# Side-chain edits in a minibinder against an Arc family DNA-binding protein

The starting design is a 64-residue minibinder, modelled with its second strand lying alongside a strand of its target, an Arc family DNA-binding protein from Gammaproteobacteria.

Starting design: MEEYEYELNGEPITREEFERILRENGVPIPPEDPPEDYEIINFRNPEGEPIRLEIRRRRRRRRR

Target: MSREDPQLRIRLPAQLKEEIEIAAKSNNRSMNAEIVHRLGSVPVIGTANNEVLSAKAVLRIAKQARQQLPDLIYSMTINEMSQKAKMGHTRFKIDLRSFALNGLSLAERENILKHTVDSLMNAGFVVRINAPEHTDLLIEALE

Modelled complex:
Amino acid sequence: MSREDPQLRIRLPAQLKEEIEIAAKSNNRSMNAEIVHRLGSVPVIGTANNEVLSAKAVLRIAKQARQQLPDLIYSMTINEMSQKAKMGHTRFKIDLRSFALNGLSLAERENILKHTVDSLMNAGFVVRINAPEHTDLLIEALE
Amino acid sequence: MEEYEYELNGEPITREEFERILRENGVPIPPEDPPEDYEIINFRNPEGEPIRLEIRRRRRRRRR
Repeated sequence: MSREDPQLRIRLPAQLKEEIEIAAKSNNRSMNAEIVHRLGSVPVIGTANNEVLSAKAVLRIAKQARQQLPDLIYSMTINEMSQKAKMGHTRFKIDLRSFALNGLSLAERENILKHTVDSLMNAGFVVRINAPEHTDLLIEALE
Repeated sequence: MEEYEYELNGEPITREEFERILRENGVPIPPEDPPEDYEIINFRNPEGEPIRLEIRRRRRRRRR
């Protein structure tokens, strides 16, 4: 909260702006402070409420996260491949470290990656995975 | 003593079979410096069947 901070001008959908205004008032801070808080916050365990201290809450949060991870990884992978293909690349290294898959069981890691791997195989790619940590996908176009 | 173990869809295979499968499917053979732990290689063969190859570094045992 420095007085020398740079300014940023952005456009927000009206619904989101109103939501942020309500949250800022509820938290007794300015719109700017609320936005900075949301953007600067490190997610504690995948919940907007930071409600993480019970085992029951952790299990609920983890189950929800595991349901969302396959689509997140697939979208990131496809986006990065598309960007690199436009640069002429036919081989892609996708960094999975931000998802911390090595904290999950091997079966869970495999299940989370299954959609991405199956889709790429069906699309004619070779998919290589460094195991057991599953920190990278190496993807190469056949032919 | 071999430094690596190879598998096709969960079944042990020889290095020669591992390399032949890659070659027959147009998949680049892994670099000369194999992975520290292991690598899983997934693709479809020309018949559309899923192929899962594994190459794993064999650890030196500490028991007799």

All structures here are computed, so every effect on binding is a prediction and not a measurement.

The binder's Tyr38, Ile40 and Asn42 form backbone hydrogen bonds with the target's Ala131, Ile129 and Val127, respectively. Around this pairing, the binder's Glu39 and Ile41 rest against target Arg128, Val27 and Phe43 against target Val126, and Asn42 and Arg44 against a helical surface of the target bearing Val117, Met121 and Asn122. Further out, the binder's Pro28 meets target Arg128 and Glu140, and its Arg52 forms a salt bridge with target Glu110. Each step edits the best design so far, called the template, and is judged against it.

1. The E36Y change is predicted to help binding. The glutamate in this binder loop has no lasting contact with the target, whereas tyrosine lies against target Asn130, which the binder's Glu39 now also touches. The broad aromatic ring plausibly extends the interface at the end of the paired strands. Tyr36 enters the template.

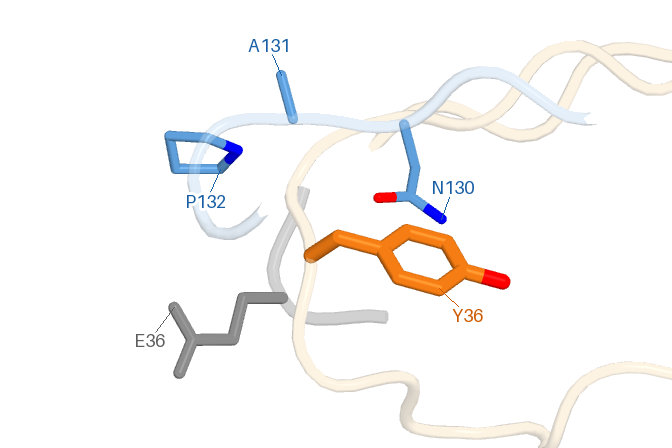
E36Y, with the old side chain in gray, the new one in orange, and target Asn130, Ala131 and Pro132 in blue. Throughout, dashed lines are the polar contacts of just the one model drawn; some don't hold up in repeat predictions, and the text doesn't count them.

2. The second-strand edit N42L in the binder is predicted to strengthen binding to the target. Both residues touch target Val117 and Met121 and keep the backbone bond to target Val127. Since the partners are the same, the gain probably comes from chemistry: a polar amide is costly to bury against nonpolar side chains, while leucine suits them. Leu42 is carried forward.

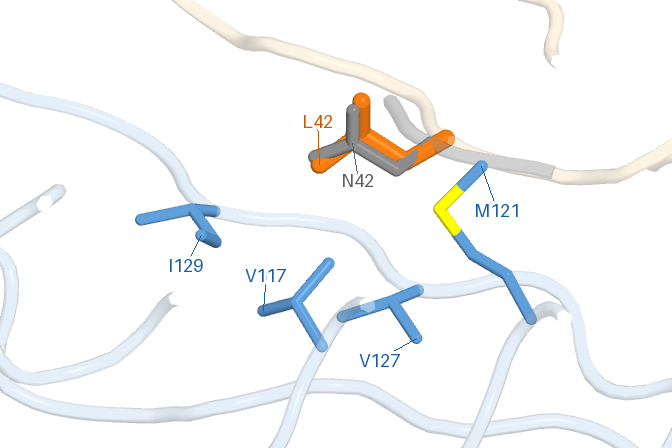
N42L beside target Val117, Met121, Val127 and Ile129.

3. Grafting R44K onto the template leaves its modelled grip on the target essentially unchanged. Like arginine, lysine at this second-strand position lies along target Met121 and hydrogen-bonds to Asn122. Each offers a flexible hydrocarbon stem and a positive tip, which may be why they can trade places. The template keeps Arg44.

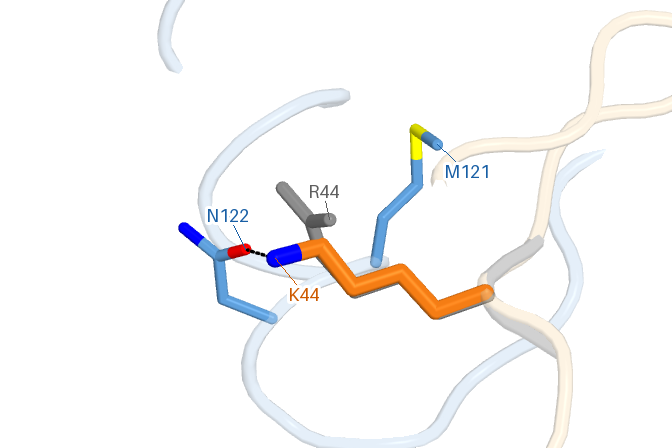
R44K beside target Met121 and Asn122.

4. Under P28D, the predicted affinity hardly moves. The loop proline rests on target Glu140 and hydrogen-bonds through its backbone to target Arg128; aspartate loses that bond and only grazes target Arg91 and Glu140. Elsewhere, binder Tyr36 gains a hydrogen bond to target Asp136 and Ile40 meets target Ala131, while Glu39 loses a hydrogen bond that it makes to target Asn130 in the template. These shifts may cancel, and Pro28 stays.

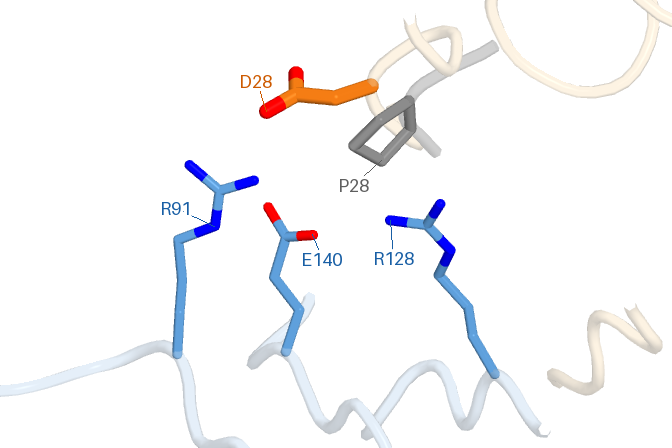
P28D with target Arg91, Arg128 and Glu140.

5. The R44Y change is predicted to hurt binding. Tyrosine preserves the contact with target Met121 and the hydrogen bond to Asn122, so the local contacts do not explain the loss. Further along, binder Tyr36 loses its packing on target Asn130 and Glu39 its hydrogen bond there, although Tyr38, Ile40 and Leu42 gain packing. Given that lysine is tolerated, position 44 may prefer flexibility or positive charge. The edit is dropped.

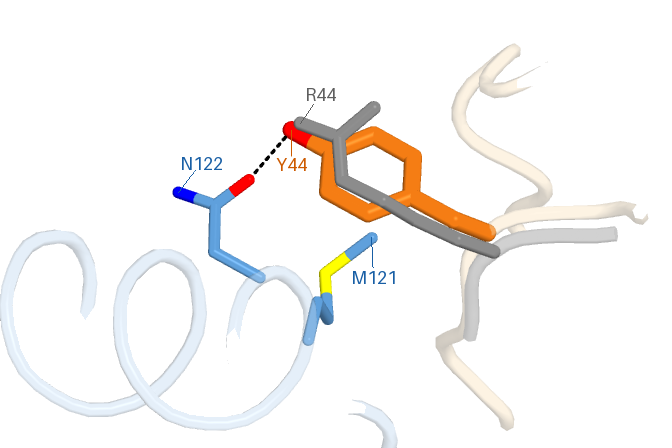
R44Y beside target Met121 and Asn122.

6. The neighbouring edits F43I and R44A in the binder are predicted to weaken binding greatly. In the template, Phe43 covers target Val126 and Arg44 reaches target Met121 and Asn122; the edited binder cannot be placed reliably on the target. Shrinking both side chains may strip too much support from this end of the strand, but neither edit can be blamed alone. Both are discarded.

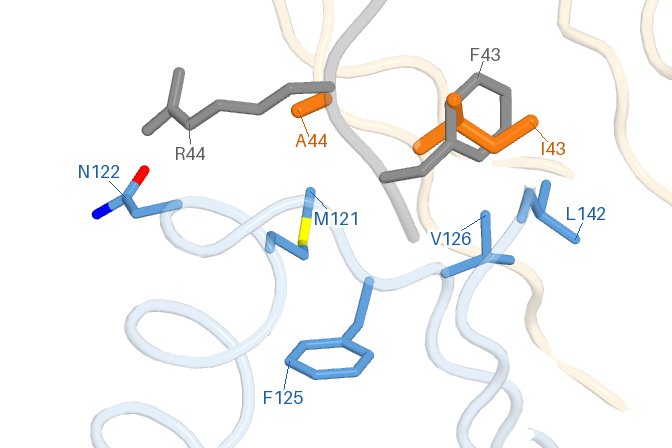
F43I and R44A with target Met121, Asn122, Phe125, Val126 and Leu142.

7. Grafting E39L and R61A onto the template leaves its computed grip much as it was. Binder Glu39 has a salt bridge to target Arg128 and a hydrogen bond to Asn130, whereas leucine merely brushes these residues and Ile129. Added packing by the binder's Tyr38, Ile40 and Leu42 may compensate. Position 61, in the binder's tail, makes no stable contact in either form. Neither edit is kept.

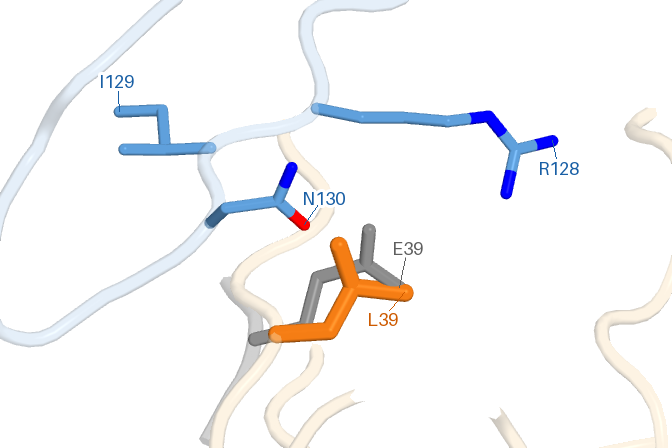
E39L beside target Arg128, Ile129 and Asn130.

8. Under Y4F and R15L, the expected affinity stays about level. These positions, in the binder's first strand and first helix, do not engage the target before or after, which probably explains why removing a hydroxyl and a charge matters little. Binder Tyr38 and Ile40 gain packing and Glu39 loses its bond to target Asn130, with no net benefit. The template stands.

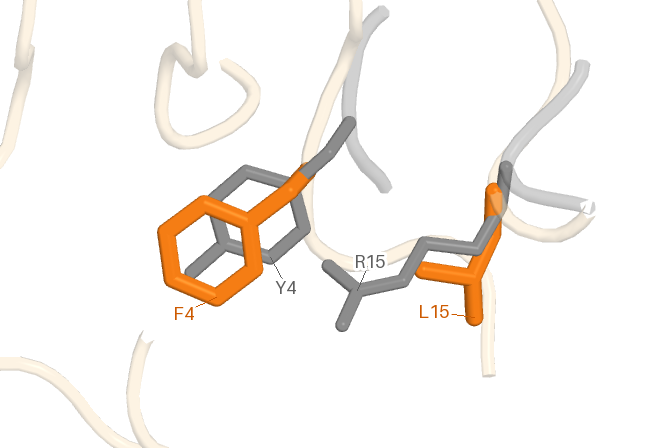
Y4F and R15L, with no target residue near enough to draw.

9. The combined I40E and R52K change is predicted to be neutral for binding. Glutamate at binder position 40 keeps the backbone bond to target Ile129, which requires no particular side chain, and also leans on that residue. In the third strand, the shorter lysine loses arginine's salt bridge to target Glu110. That bridge thus seems dispensable, unless the edits offset each other. Neither is adopted.

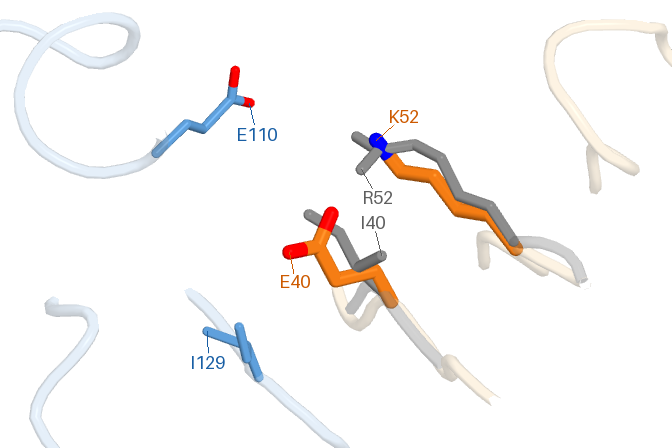
I40E and R52K with target Glu110 and Ile129.

10. The strand edits I41L and R52F in the binder are predicted to weaken binding sharply. Ile41 normally lies against target Arg128 and Arg52 pairs with target Glu110, but the variant has no trustworthy bound arrangement. Step 9 suggests that losing the salt bridge is not explanation enough. Leucine favors strands less than isoleucine does, and phenylalanine is a poor partner for a carboxylate; either could contribute. The pair is rejected.

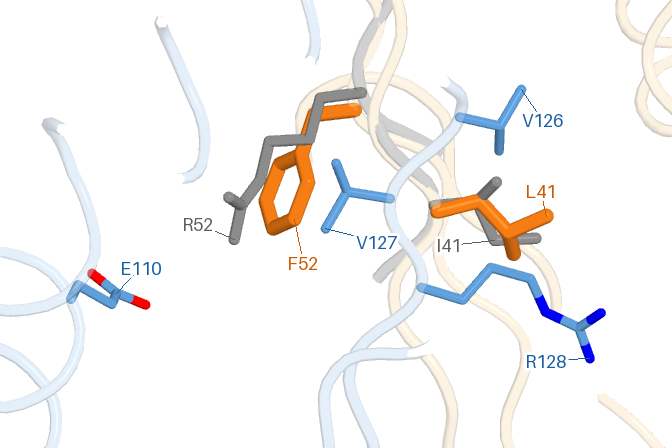
I41L and R52F with target Glu110, Val126, Val127 and Arg128.

11. Grafting L42M onto the template leaves its predicted grip about the same. Methionine retains the backbone bond to target Val127 and the contacts with Val117 and Met121, and also nestles against Val127 and Ile129. The wider reach brings no clear gain, suggesting that either nonpolar side chain satisfies this patch. Leu42 remains.

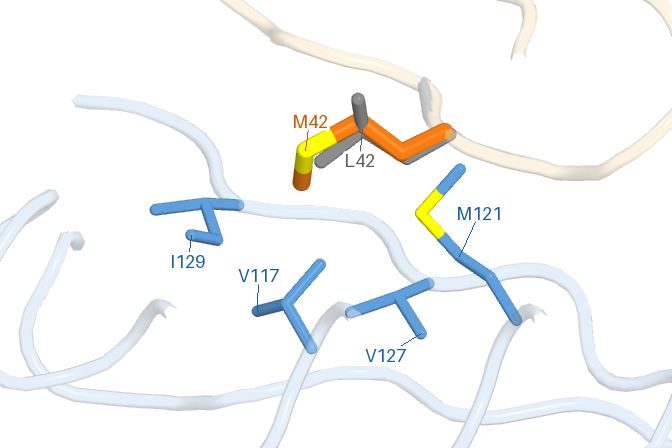
L42M beside target Val117, Met121, Val127 and Ile129.

12. Under Y38F, the computed affinity does not appreciably move. Either ring at this second-strand position rests on target Ala131, and the backbone bond to that residue persists. The tyrosine hydroxyl therefore appears to add little. The template retains Tyr38.

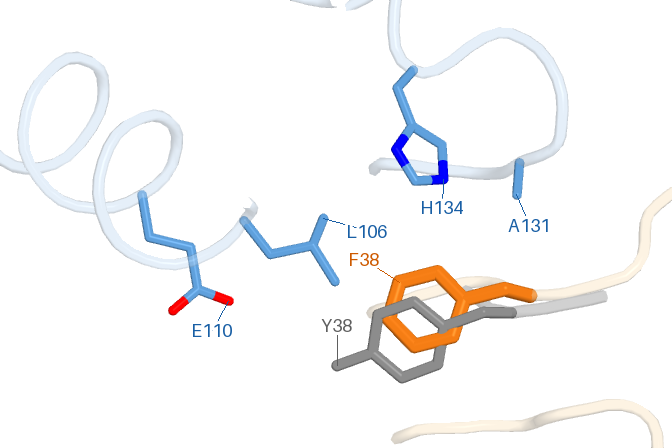
Y38F with target Leu106, Glu110, Ala131 and His134.

13. The I51L change is neutral for predicted binding. Isoleucine and leucine at this third-strand position both make only glancing contact with target Met121, so moving a methyl branch presumably alters little of the interface. Ile51 stays.

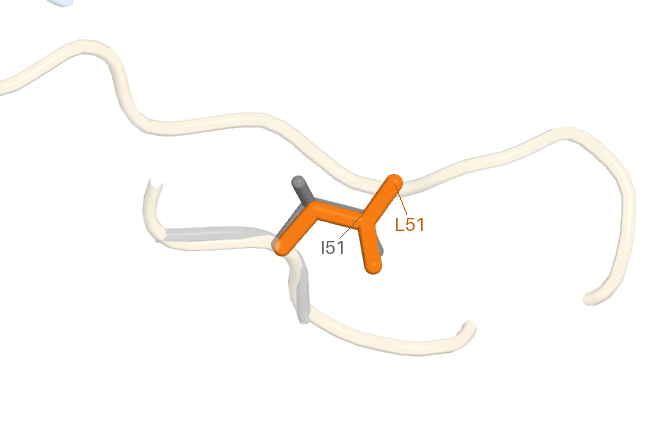
I51L, with no target residue close enough to be shown.

14. The loop and strand edits P28F and F43N in the binder are predicted to weaken binding severely. The template's Pro28 meets target Arg128 and Glu140, and its Phe43 covers target Val126; the variant's placement is too uncertain to assign new contacts. As in step 6, a large loss accompanies removal of Phe43, hinting that its nonpolar ring matters, though a bulky residue at position 28 could also be responsible. Neither edit is retained.

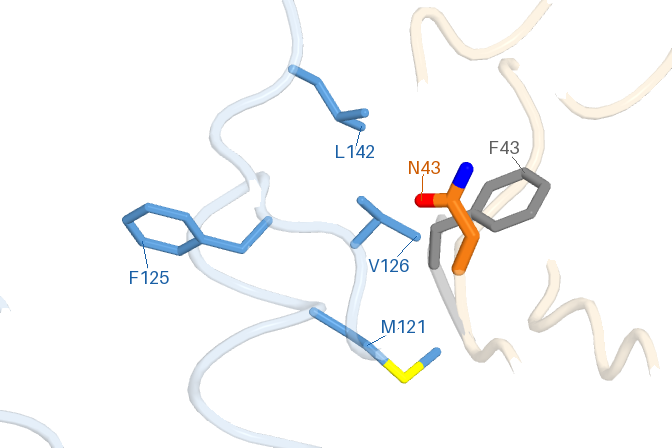
F43N with target Met121, Phe125, Val126 and Leu142.

15. Grafting P28E and E32R onto the template improves its modelled grip on the target. Binder Glu28 keeps the backbone bond to target Arg128 and forms a salt bridge with target Arg91, despite lying near the target's negative Glu140. Its extra methylene may supply reach that aspartate lacks in step 4. Loop position 32 has no persistent contact either way, but its charge reversal is not tested separately and may contribute. Binder Leu42 also gains contact with target Ile129, while Tyr36 loses its packing on target Asn130 and Glu39 its hydrogen bond there. Both edits join the template.

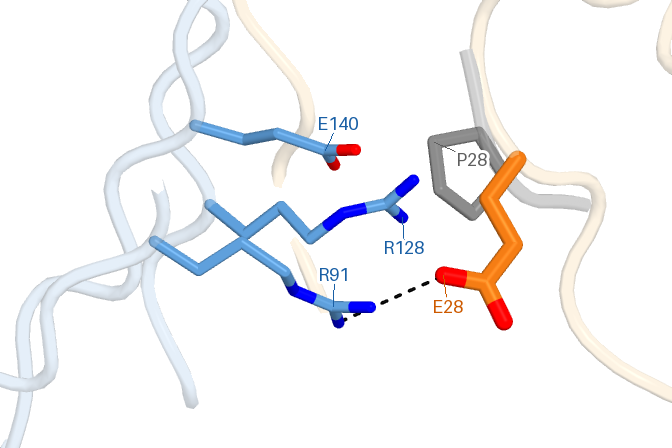
P28E with target Arg91, Arg128 and Glu140.

16. Under M1S and R61A, the predicted affinity holds roughly steady. The positions lie in loops at opposite ends of the binder chain, and neither settles against the target before or after editing, so the lost side chains seem to matter little. The template is unchanged.

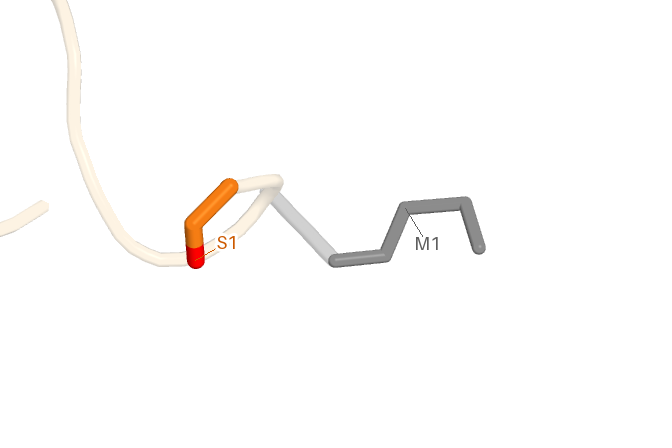
M1S, with the old binder laid onto the new pose and no target residue near enough to draw.

17. The L53F change is expected to hurt binding. Neither residue at this third-strand position has a sustained contact with the target, yet binder Glu39 loses its salt bridge to target Arg128. The effect is presumably indirect, perhaps because the larger ring disturbs the binder's own packing and shifts the adjacent strand. Leu53 is kept.

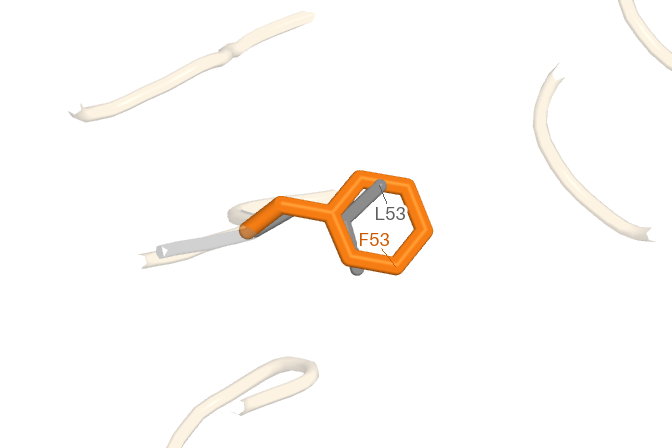
L53F, with no target residue within drawing distance.

18. The paired edits T14S and E39L in the binder are predicted to weaken binding. Loop position 14 does not engage the target in either form, while leucine at 39 gives up the salt bridge to target Arg128 and only skims Arg128, Ile129 and Asn130. The same substitution is tolerated in step 7, on an earlier template, where it comes with packing gains not seen here. The cost may therefore depend on context, and a contribution from T14S cannot be excluded. Both edits are dropped.

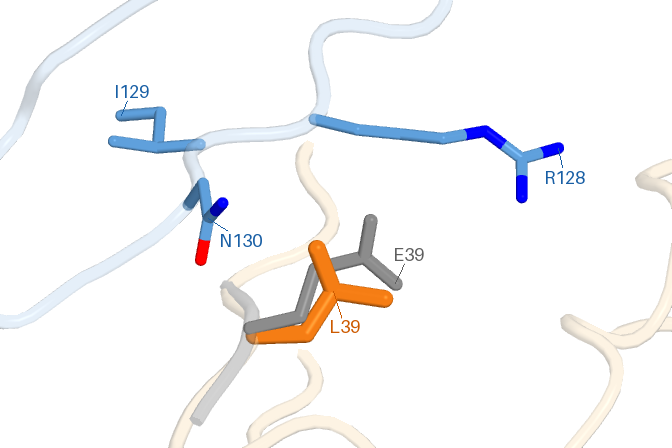
E39L with target Arg128, Ile129 and Asn130.

19. Grafting E2S onto the template leaves its expected grip essentially unchanged. Neither glutamate nor serine in the binder's opening loop holds a contact with the target, so the charge there appears unimportant. Glu2 remains.

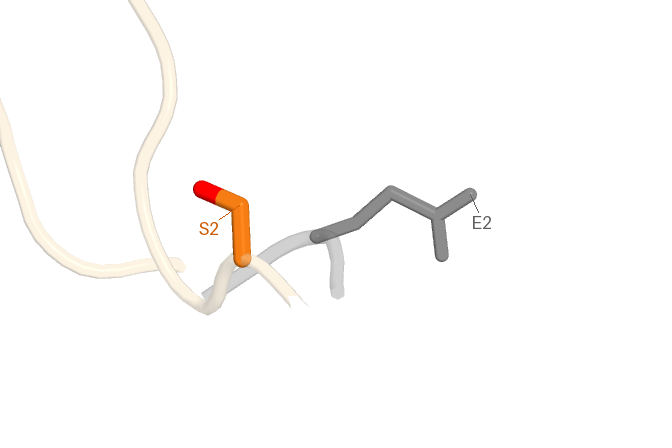
E2S, with no target residue close enough to appear.

The best design overall is the template formed in step 15, which carries P28E, E32R, E36Y and N42L. It is predicted to bind far better than the starting design, and its interface is modelled with confidence.

Final design: MEEYEYELNGEPITREEFERILRENGVEIPPRDPPYDYEIILFRNPEGEPIRLEIRRRRRRRRR

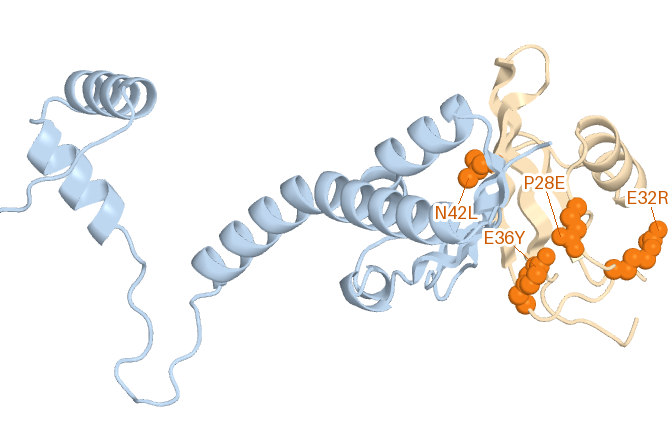
The whole final complex, with the target in pale blue, the binder in pale orange, and side chains that differ from the start as orange spheres.

Against this target, the predictions favor a binder strand whose positions 38, 40 and 42 pair through the backbone with target Ala131, Ile129 and Val127. Position 42 does best with a nonpolar side chain, leucine or methionine, against target Val117 and Met121. Position 38 accepts tyrosine or phenylalanine, and position 44 suits a flexible, positive arginine or lysine beside target Met121 and Asn122. Phe43 over target Val126, and Ile41 and Glu39 against target Arg128, appear worth preserving, although that evidence comes from paired edits. In the binder's loop, the predictions favor Glu28 reaching target Arg91, tested together with Arg32, and tyrosine at 36, even though its contact with target Asn130 does not persist in the final model.

The predictions disfavor tyrosine at binder position 44, phenylalanine at 53 and, on the final template, E39L with T14S. They weigh most heavily against the pairs that replace Phe43 and against I41L with R52F. The edits tried near the chain ends offer no predicted gain.